The target was the probable chemoreceptor glutamine deamidase CheD from Alishewanella.

Target sequence: MNKNVFLKPGEWFFGKGQGKVSTILGSCVSVVLWHPEKHVLGVSHILLPNHQQSAMPLSCVKKSDLNGRFADDLMKIFQLEIALFGIKASEFKAYLIGGGNMFPHAQKAPGIGEKNIERCLSLLGALNIPVQSTDVGGPLYRRLTVDIASGHFSIEQSEVNRFELLFA

Starting minibinder sequence: MSRVERAIRRFVRAAARLARSKRVKALILELPEGEYNAISPSMLPPNISPEELERFLVRLHRRFGLERVEVLFEDGTEVEVDLREVER

Backbone model:
Amino acid sequence: MNKNVFLKPGEWFFGKGQGKVSTILGSCVSVVLWHPEKHVLGVSHILLPNHQQSAMPLSCVKKSDLNGRFADDLMKIFQLEIALFGIKASEFKAYLIGGGNMFPHAQKAPGIGEKNIERCLSLLGALNIPVQSTDVGGPLYRRLTVDIASGHFSIEQSEVNRFELLFA
Amino acid sequence: MSRVERAIRRFVRAAARLARSKRVKALILELPEGEYNAISPSMLPPNISPEELERFLVRLHRRFGLERVEVLFEDGTEVEVDLREVER
Repeated sequence: MNKNVFLKPGEWFFGKGQGKVSTILGSCVSVVLWHPEKHVLGVSHILLPNHQQSAMPLSCVKKSDLNGRFADDLMKIFQLEIALFGIKASEFKAYLIGGGNMFPHAQKAPGIGEKNIERCLSLLGALNIPVQSTDVGGPLYRRLTVDIASGHFSIEQSEVNRFELLFA
Repeated sequence: MSRVERAIRRFVRAAARLARSKRVKALILELPEGEYNAISPSMLPPNISPEELERFLVRLHRRFGLERVEVLFEDGTEVEVDLREVER
């Protein structure tokens, strides 16, 4: 049977199998990791860039102590999963999707979407995971669907017209 | 006043009380079909009043079917309301 998984913020998929993983991304981002030879897939739904920086070594961190709503923690979860497969992180290809600007009439400060994009790129760089492509930003929300067996994904974009809600 | 409007008002008042001593990290909106959006305080009008936030959330519910809203504070404190449970 195909497994169909829908990710809410903080949820993630990591592994092999059949079926689809999907999610909807407003200001949230998805880091998608694909290992083209071993066919291992990682998909995430990250809500916020970080909450609290921990200096603890990764060997002291349990997945149950991590909150996947935050990019920092989600990437630690992925590191732990990668280690369980005995694969180097740098062998994965990364894709970054989402980080839309849901309030295009908001003032000049960077929104959470932009901060998520920047944080994820920084984390991927620190892990030496090459970013193959991005589909990020803009006044768009996105529906992402990833085929687990192949790592192929599709993105359906929709324009956001909600600017009046910020100032009314 | 509808049950939803009263629930939103109670939520905003609770969040405002905590905001006197805690720094807000994000306002998190759950919309239908699993759409989530996070708003930082810098994306809101400066010095937004509780009444203004209440009106914004009421309008968001009426226009787009806001299902749940949460305020997350920097110290990890959370206040939330699930508007699906308020309606019958």

All structures and effects on binding described here were predicted computationally, and none was measured in a laboratory.

## Candidate 1: positions 31 and 59

The binder received threonine in place of Leu31 and tyrosine in place of Arg59. Leu31, in the first strand, had only grazed target Arg162, while Arg59, in the second helix, had hydrogen-bonded to the backbone of target Ala168. Predicted affinity decreased sharply relative to the parent sequence, here the starting design. No reliable bound arrangement emerged, so the loss could not be traced to particular contacts or to either change.

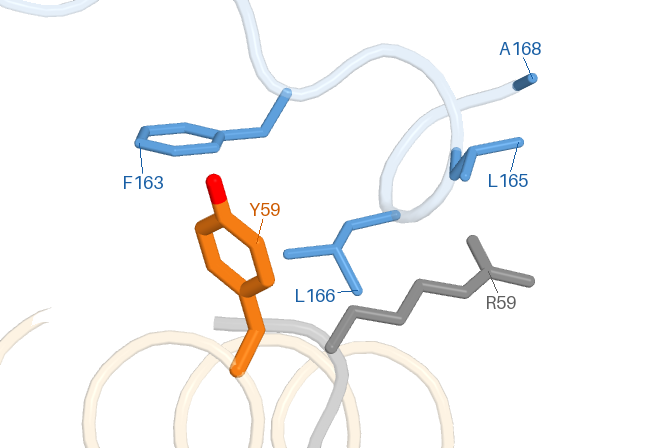
Tyrosine in place of binder Arg59 near target Phe163, Leu165, Leu166 and Ala168, with the old side chain gray, the new one orange and target residues blue. Each close-up shows one of several predicted models, with close polar atoms joined by dashes; the discussion ignores those that don't recur across predictions.

## Candidate 2: positions 28 and 38

Valine was introduced in place of both Ile28 and Ala38. Ile28, in the first strand, had rested against target Leu47. Ala38, in the second, had lain against target Leu47 and Ile112 and made a backbone hydrogen bond to Ser27. Predicted recognition of the target was poorer.

Both valines kept the hydrophobic contacts, but the hydrogen bonds to target Ser27 from binder residues 37 and 38 disappeared. A branched side chain at 38 may have displaced the strand, although the change at 28 could also have contributed.

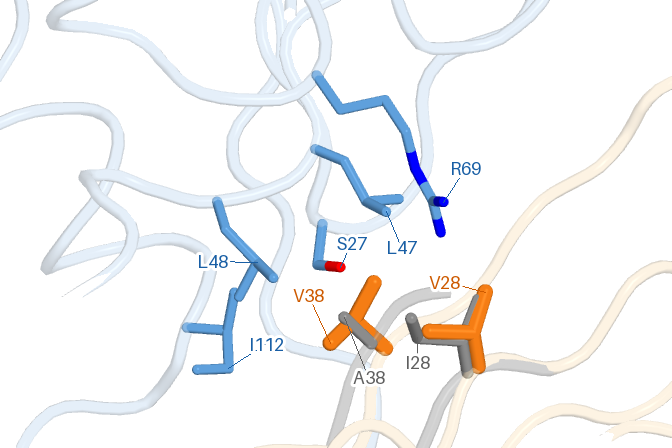
Valines in place of binder Ala38 and Ile28, with target Ser27, Leu47, Leu48, Arg69 and Ile112.

## Candidate 3: positions 25 and 60

This candidate carried glutamine in place of Lys25 and valine in place of Leu60. Lys25, in the first strand, had hydrogen-bonded to the backbone of target Asn50; Leu60, in the second helix, had no consistent target contact. The modelled binder was neither stronger nor weaker, and the changes were not kept.

Gln25 preserved the hydrogen bond and reached target Gln52, while Val60 met target Phe163 and Leu166. The bond to Asn50 apparently did not require a charged donor.

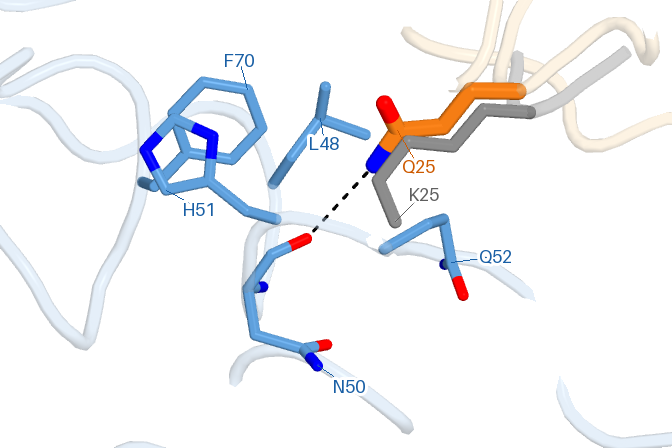
Glutamine in place of binder Lys25, with target Leu48, Asn50, His51, Gln52 and Phe70.

## Candidate 4: positions 40 and 43

The loop after the second strand received alanine in place of Ser40 and glutamine in place of Met43. Ser40 had touched target Ile112, and Met43 had lain against target Phe103 and Gly111. In predicted binding, the advantage went to the candidate, which became the parent sequence.

Ala40 remained against Ile112. Gln43 stayed beside Gly111 and formed hydrogen bonds to target Gln107 and the backbone of Ile112. Its amide could engage polar groups that methionine could not, and alanine plausibly suited a hydrophobic neighbor, but the two contributions were not separated.

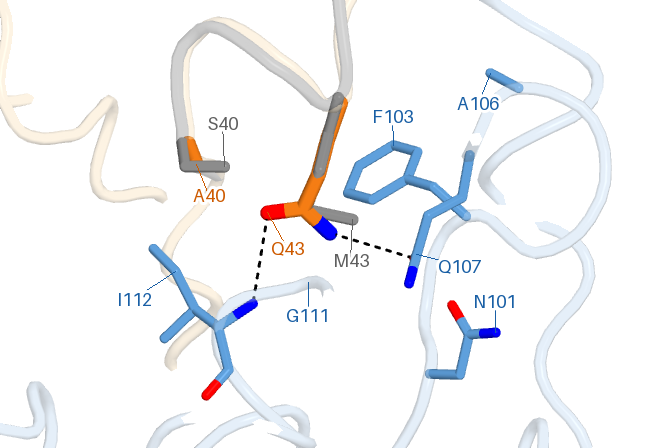
Glutamine in place of binder Met43 and alanine in place of Ser40, with target Asn101, Phe103, Ala106, Gln107, Gly111 and Ile112.

## Candidate 5: positions 38 and 74

The changes were aspartate in place of Ala38 and lysine in place of Glu74. Ala38 had contacted target Ser27, Leu47 and Ile112, whereas the loop residue Glu74 had only brushed target Gln52. Computed affinity turned out much lower.

Asp38 added a hydrogen bond to Ser27 but left both hydrophobic residues, and Lys74 remained peripheral. Binder Glu35 also lost its salt bridge to target Arg162, although new contacts formed with target Phe167. A carboxylate in a tight, partly nonpolar site was the likelier cause, though it was not tested alone.

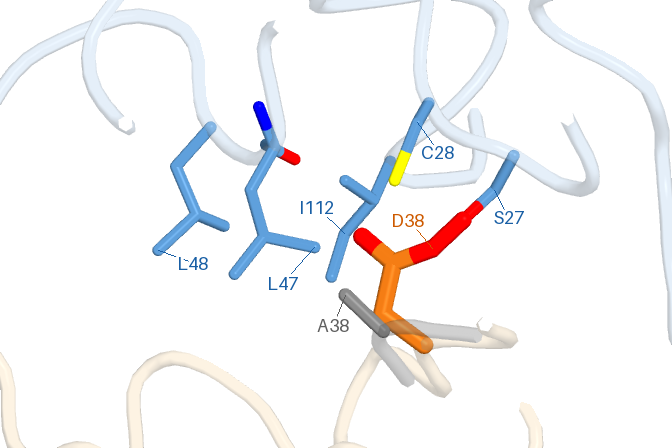
Aspartate in place of binder Ala38, with target Ser27, Cys28, Leu47, Leu48 and Ile112.

## Candidate 6: position 26

The sole change was leucine in place of Ala26, a first-strand residue that had made marginal contact with target Leu48. It was predicted to hinder binding severely.

Leu26 reached target Leu48 and Ile112. However, binder Glu70 lost its salt bridge to target Arg69, and binder Asn37 and Leu72 separated from target Met102 and Phe70, respectively. The added bulk probably shifted the binder, costing more than the local packing gained.

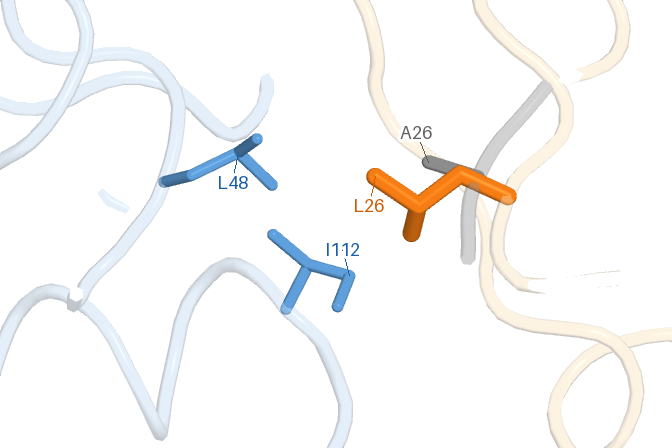
Leucine in place of binder Ala26, with target Leu48 and Ile112.

## Candidate 7: position 26

The next candidate had methionine in place of Ala26, the same residue at the edge of target Leu48. Relative to the parent sequence, predicted affinity decreased greatly.

Met26 also met Leu48 and Ile112, but binder Ala38 and Gln43 lost their contacts with Ile112. Since a flexible side chain fared as poorly as a branched one, size appeared to be the constraint.

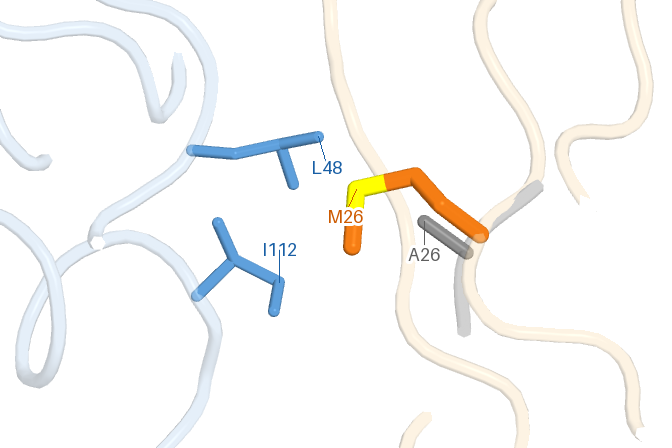
Methionine in place of binder Ala26, with target Leu48 and Ile112.

## Candidate 8: positions 38 and 39

The second strand received asparagine in place of Ala38 and valine in place of Ile39. Ala38 had adjoined target Ser27, Leu47 and Ile112, and Ile39 had packed against target Phe103. Modelled recognition of the target was far poorer.

Asn38 retained the alanine's contacts and added a hydrogen bond to the Leu47 backbone, while Val39 touched target Met102 as well as Phe103. These contacts did not explain the decline. Crowding at 38 was possible, but the shorter side chain at 39 could not be excluded.

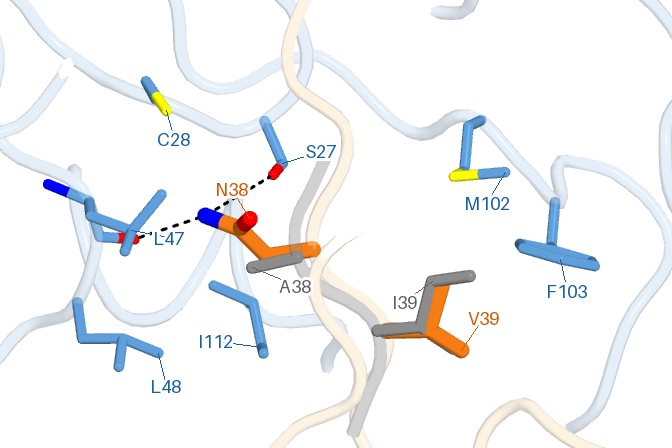
Asparagine in place of binder Ala38 and valine in place of Ile39, with target Ser27, Cys28, Leu47, Leu48, Met102, Phe103 and Ile112.

## Candidate 9: position 42

This candidate had alanine in place of Ser42, a loop residue that had skimmed target Ala109. It was predicted to bind neither more nor less strongly, and the parent sequence was retained.

Ala42 was equally peripheral, suggesting that the serine hydroxyl contributed little. Elsewhere, the binder gained contacts with target Phe163 and Phe167 and lost others with Leu165.

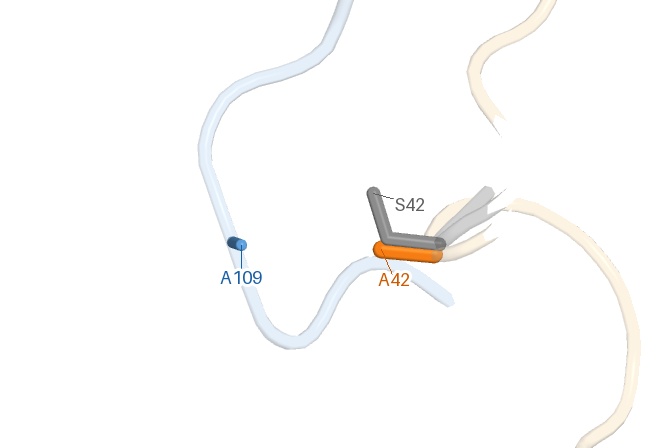
Alanine in place of binder Ser42, with target Ala109.

## Candidate 10: position 40

The loop received proline in place of Ala40, which had rested on target Ile112. The computed binding comparison gave the advantage to the parent sequence.

Pro40 still touched Ile112, but binder Gln43 lost its hydrogen bond to that residue's backbone, and the second helix left target Leu165. Proline restricts backbone geometry and may have disturbed the loop shape that positioned Gln43.

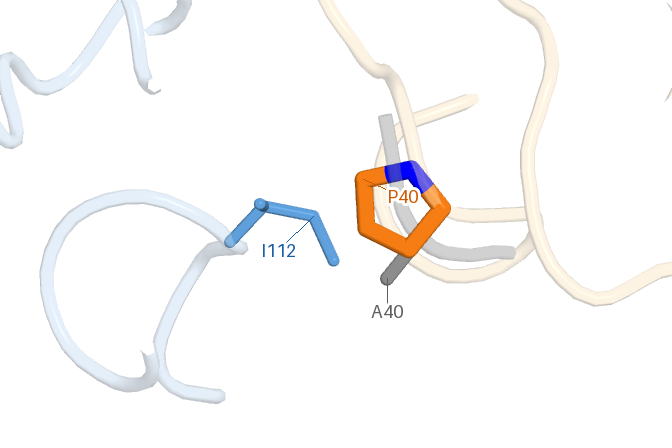
Proline in place of binder Ala40, with target Ile112.

## Candidate 11: position 56

The second helix received alanine in place of Phe56, which had lain against target Leu165 and Leu166. Predicted affinity turned out essentially unchanged, and the change was not carried forward.

Ala56 contacted target Leu166 and Phe167, and binder Leu44 also reached Phe167. This hydrophobic segment near the end of the target chain seemed able to repack, perhaps compensating for the missing ring.

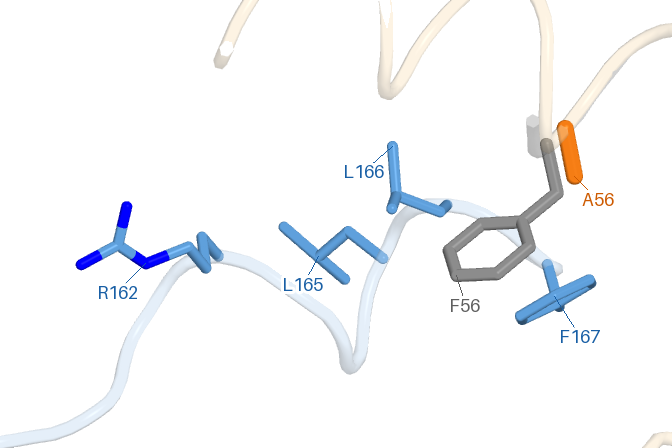
Alanine in place of binder Phe56, with target Arg162, Leu165, Leu166 and Phe167.

## Candidate 12: positions 38 and 78

The changes were arginine in place of Ala38 and isoleucine in place of Glu78. Ala38 had sat against target Ser27, Leu47 and Ile112, and Glu78, in the fourth strand, had formed a salt bridge with target Arg69. The pair was predicted to hinder binding greatly.

The complex could not be modelled with confidence. Arginine may have been too large for the site, and isoleucine could not form the salt bridge, so either might have been responsible.

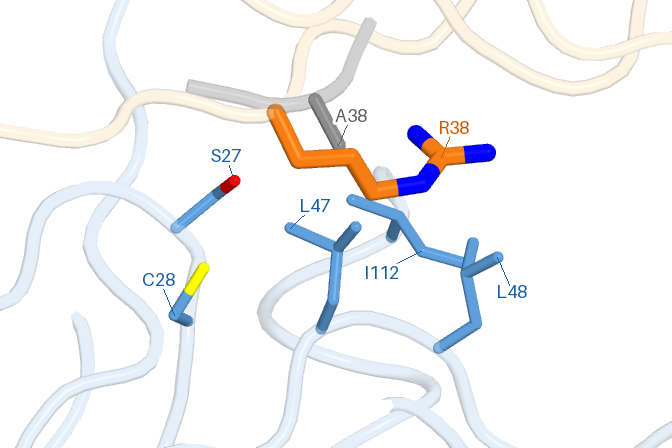
Arginine in place of binder Ala38, with target Ser27, Cys28, Leu47, Leu48 and Ile112.

## Candidate 13: positions 36 and 64

The binder received histidine in place of Tyr36 and methionine in place of Phe64. Tyr36, in the second strand, had contacted target Lys8 and Pro9; Phe64, in the second helix, had contacted target Arg162 and Leu165. Predicted affinity increased, and this candidate became the parent sequence.

His36 remained against Pro9, while Met64 met target Phe163. Binder Leu31, Glu35 and Leu44 gained contacts with target Phe163, Tyr141 and Phe167, respectively. The smaller ring may have seated the strand better, or flexible methionine may have accommodated Phe163; neither change was tested alone.

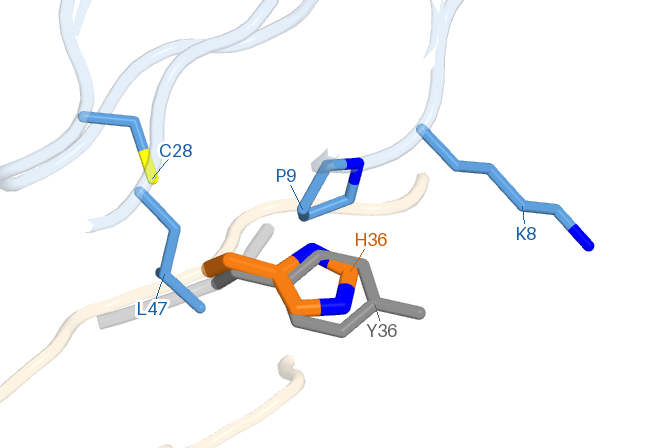
Histidine in place of binder Tyr36, with target Lys8, Pro9, Cys28 and Leu47.

## Candidate 14: position 60

The single change was alanine in place of Leu60, which by then lay against target Phe163 and Leu166. Predicted recognition of the target was better, and the change was carried forward.

Ala60 itself scarcely reached Leu166, but binder Phe56 gained contact with Phe163, and Met64 with Leu166. Shortening the side chain probably let these target residues settle between its helical neighbors. Valine, tried alongside another change in an earlier parent sequence, may have freed too little space.

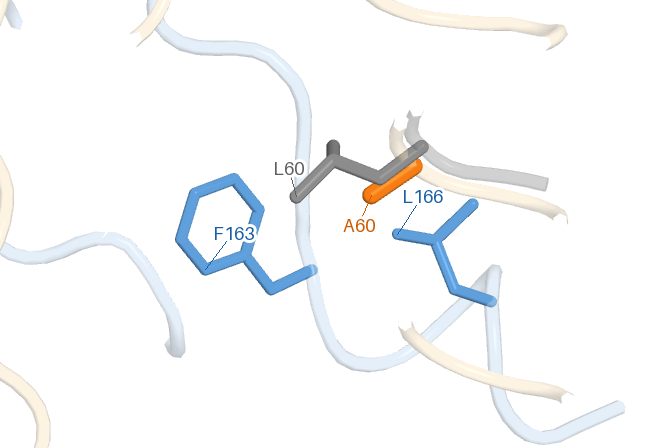
Alanine in place of binder Leu60, with target Phe163 and Leu166.

## Candidate 15: positions 31 and 56

This candidate carried isoleucine in place of Leu31 and leucine in place of Phe56. Both original residues had touched target Phe163, and Phe56 had also covered Leu166 and Phe167. It was predicted to be a much weaker binder than the parent sequence.

Ile31 stayed against Phe163, but Leu56 kept only Leu166 and Phe167. Binder Ile39 also left Phe163, and His36 lost a backbone hydrogen bond to target Ser27. Because alanine had been tolerated at 56 earlier, the ring may have mattered only once Phe163 packed against it. Alternatively, the branching of Ile31 may have disrupted the site.

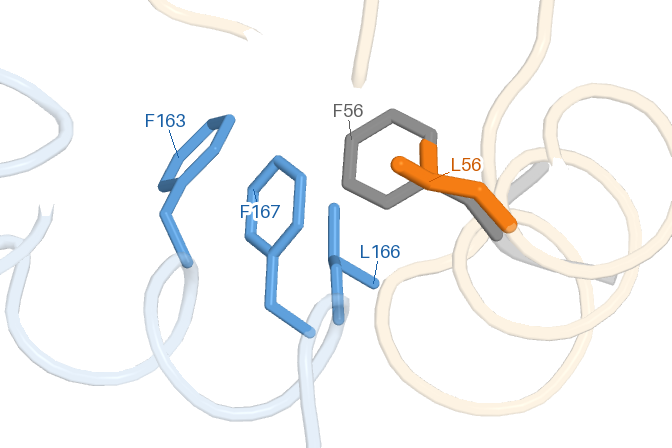
Leucine in place of binder Phe56, with target Phe163, Leu166 and Phe167.

## Overall design and target preferences

Candidate 14 was the best design, with a confidently modelled interface and far better predicted binding than the start. It combined His36, Ala40, Gln43, Ala60 and Met64.

Final sequence: MSRVERAIRRFVRAAARLARSKRVKALILELPEGEHNAIAPSQLPPNISPEELERFLVRAHRRMGLERVEVLFEDGTEVEVDLREVER

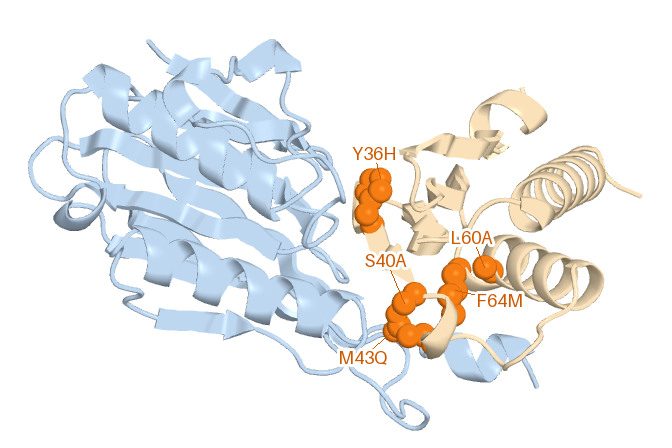
The whole final complex, with the target pale blue, the binder pale orange and side chains that differ from the start as orange spheres.

The predictions favored a binder strand held against target Ser27 by hydrogen bonds from residues 36 to 38, with alanine at 38 beside target Leu47 and Ile112. They also favored alanine at 26, and alanine at 40 paired with glutamine at 43, which bonded to the Ile112 backbone.

Target Phe163, Leu166 and Phe167 were best served by a hydrophobic surface that included binder Leu31, Ile39, Leu44, Phe56 and Met64, with a small residue at 60 leaving room. Salt bridges from binder Glu33 to target Arg143, and from Glu70 and Glu78 to Arg69, persisted in the best design, although their individual value was not established.

The predictions disfavored bulk at 26, proline at 40 and the combination of Ile31 with Leu56. Every candidate with a larger residue at 38 also fared worse, though each carried a second change. Around the central strand, preserving the close fit appeared to matter more than adding contacts.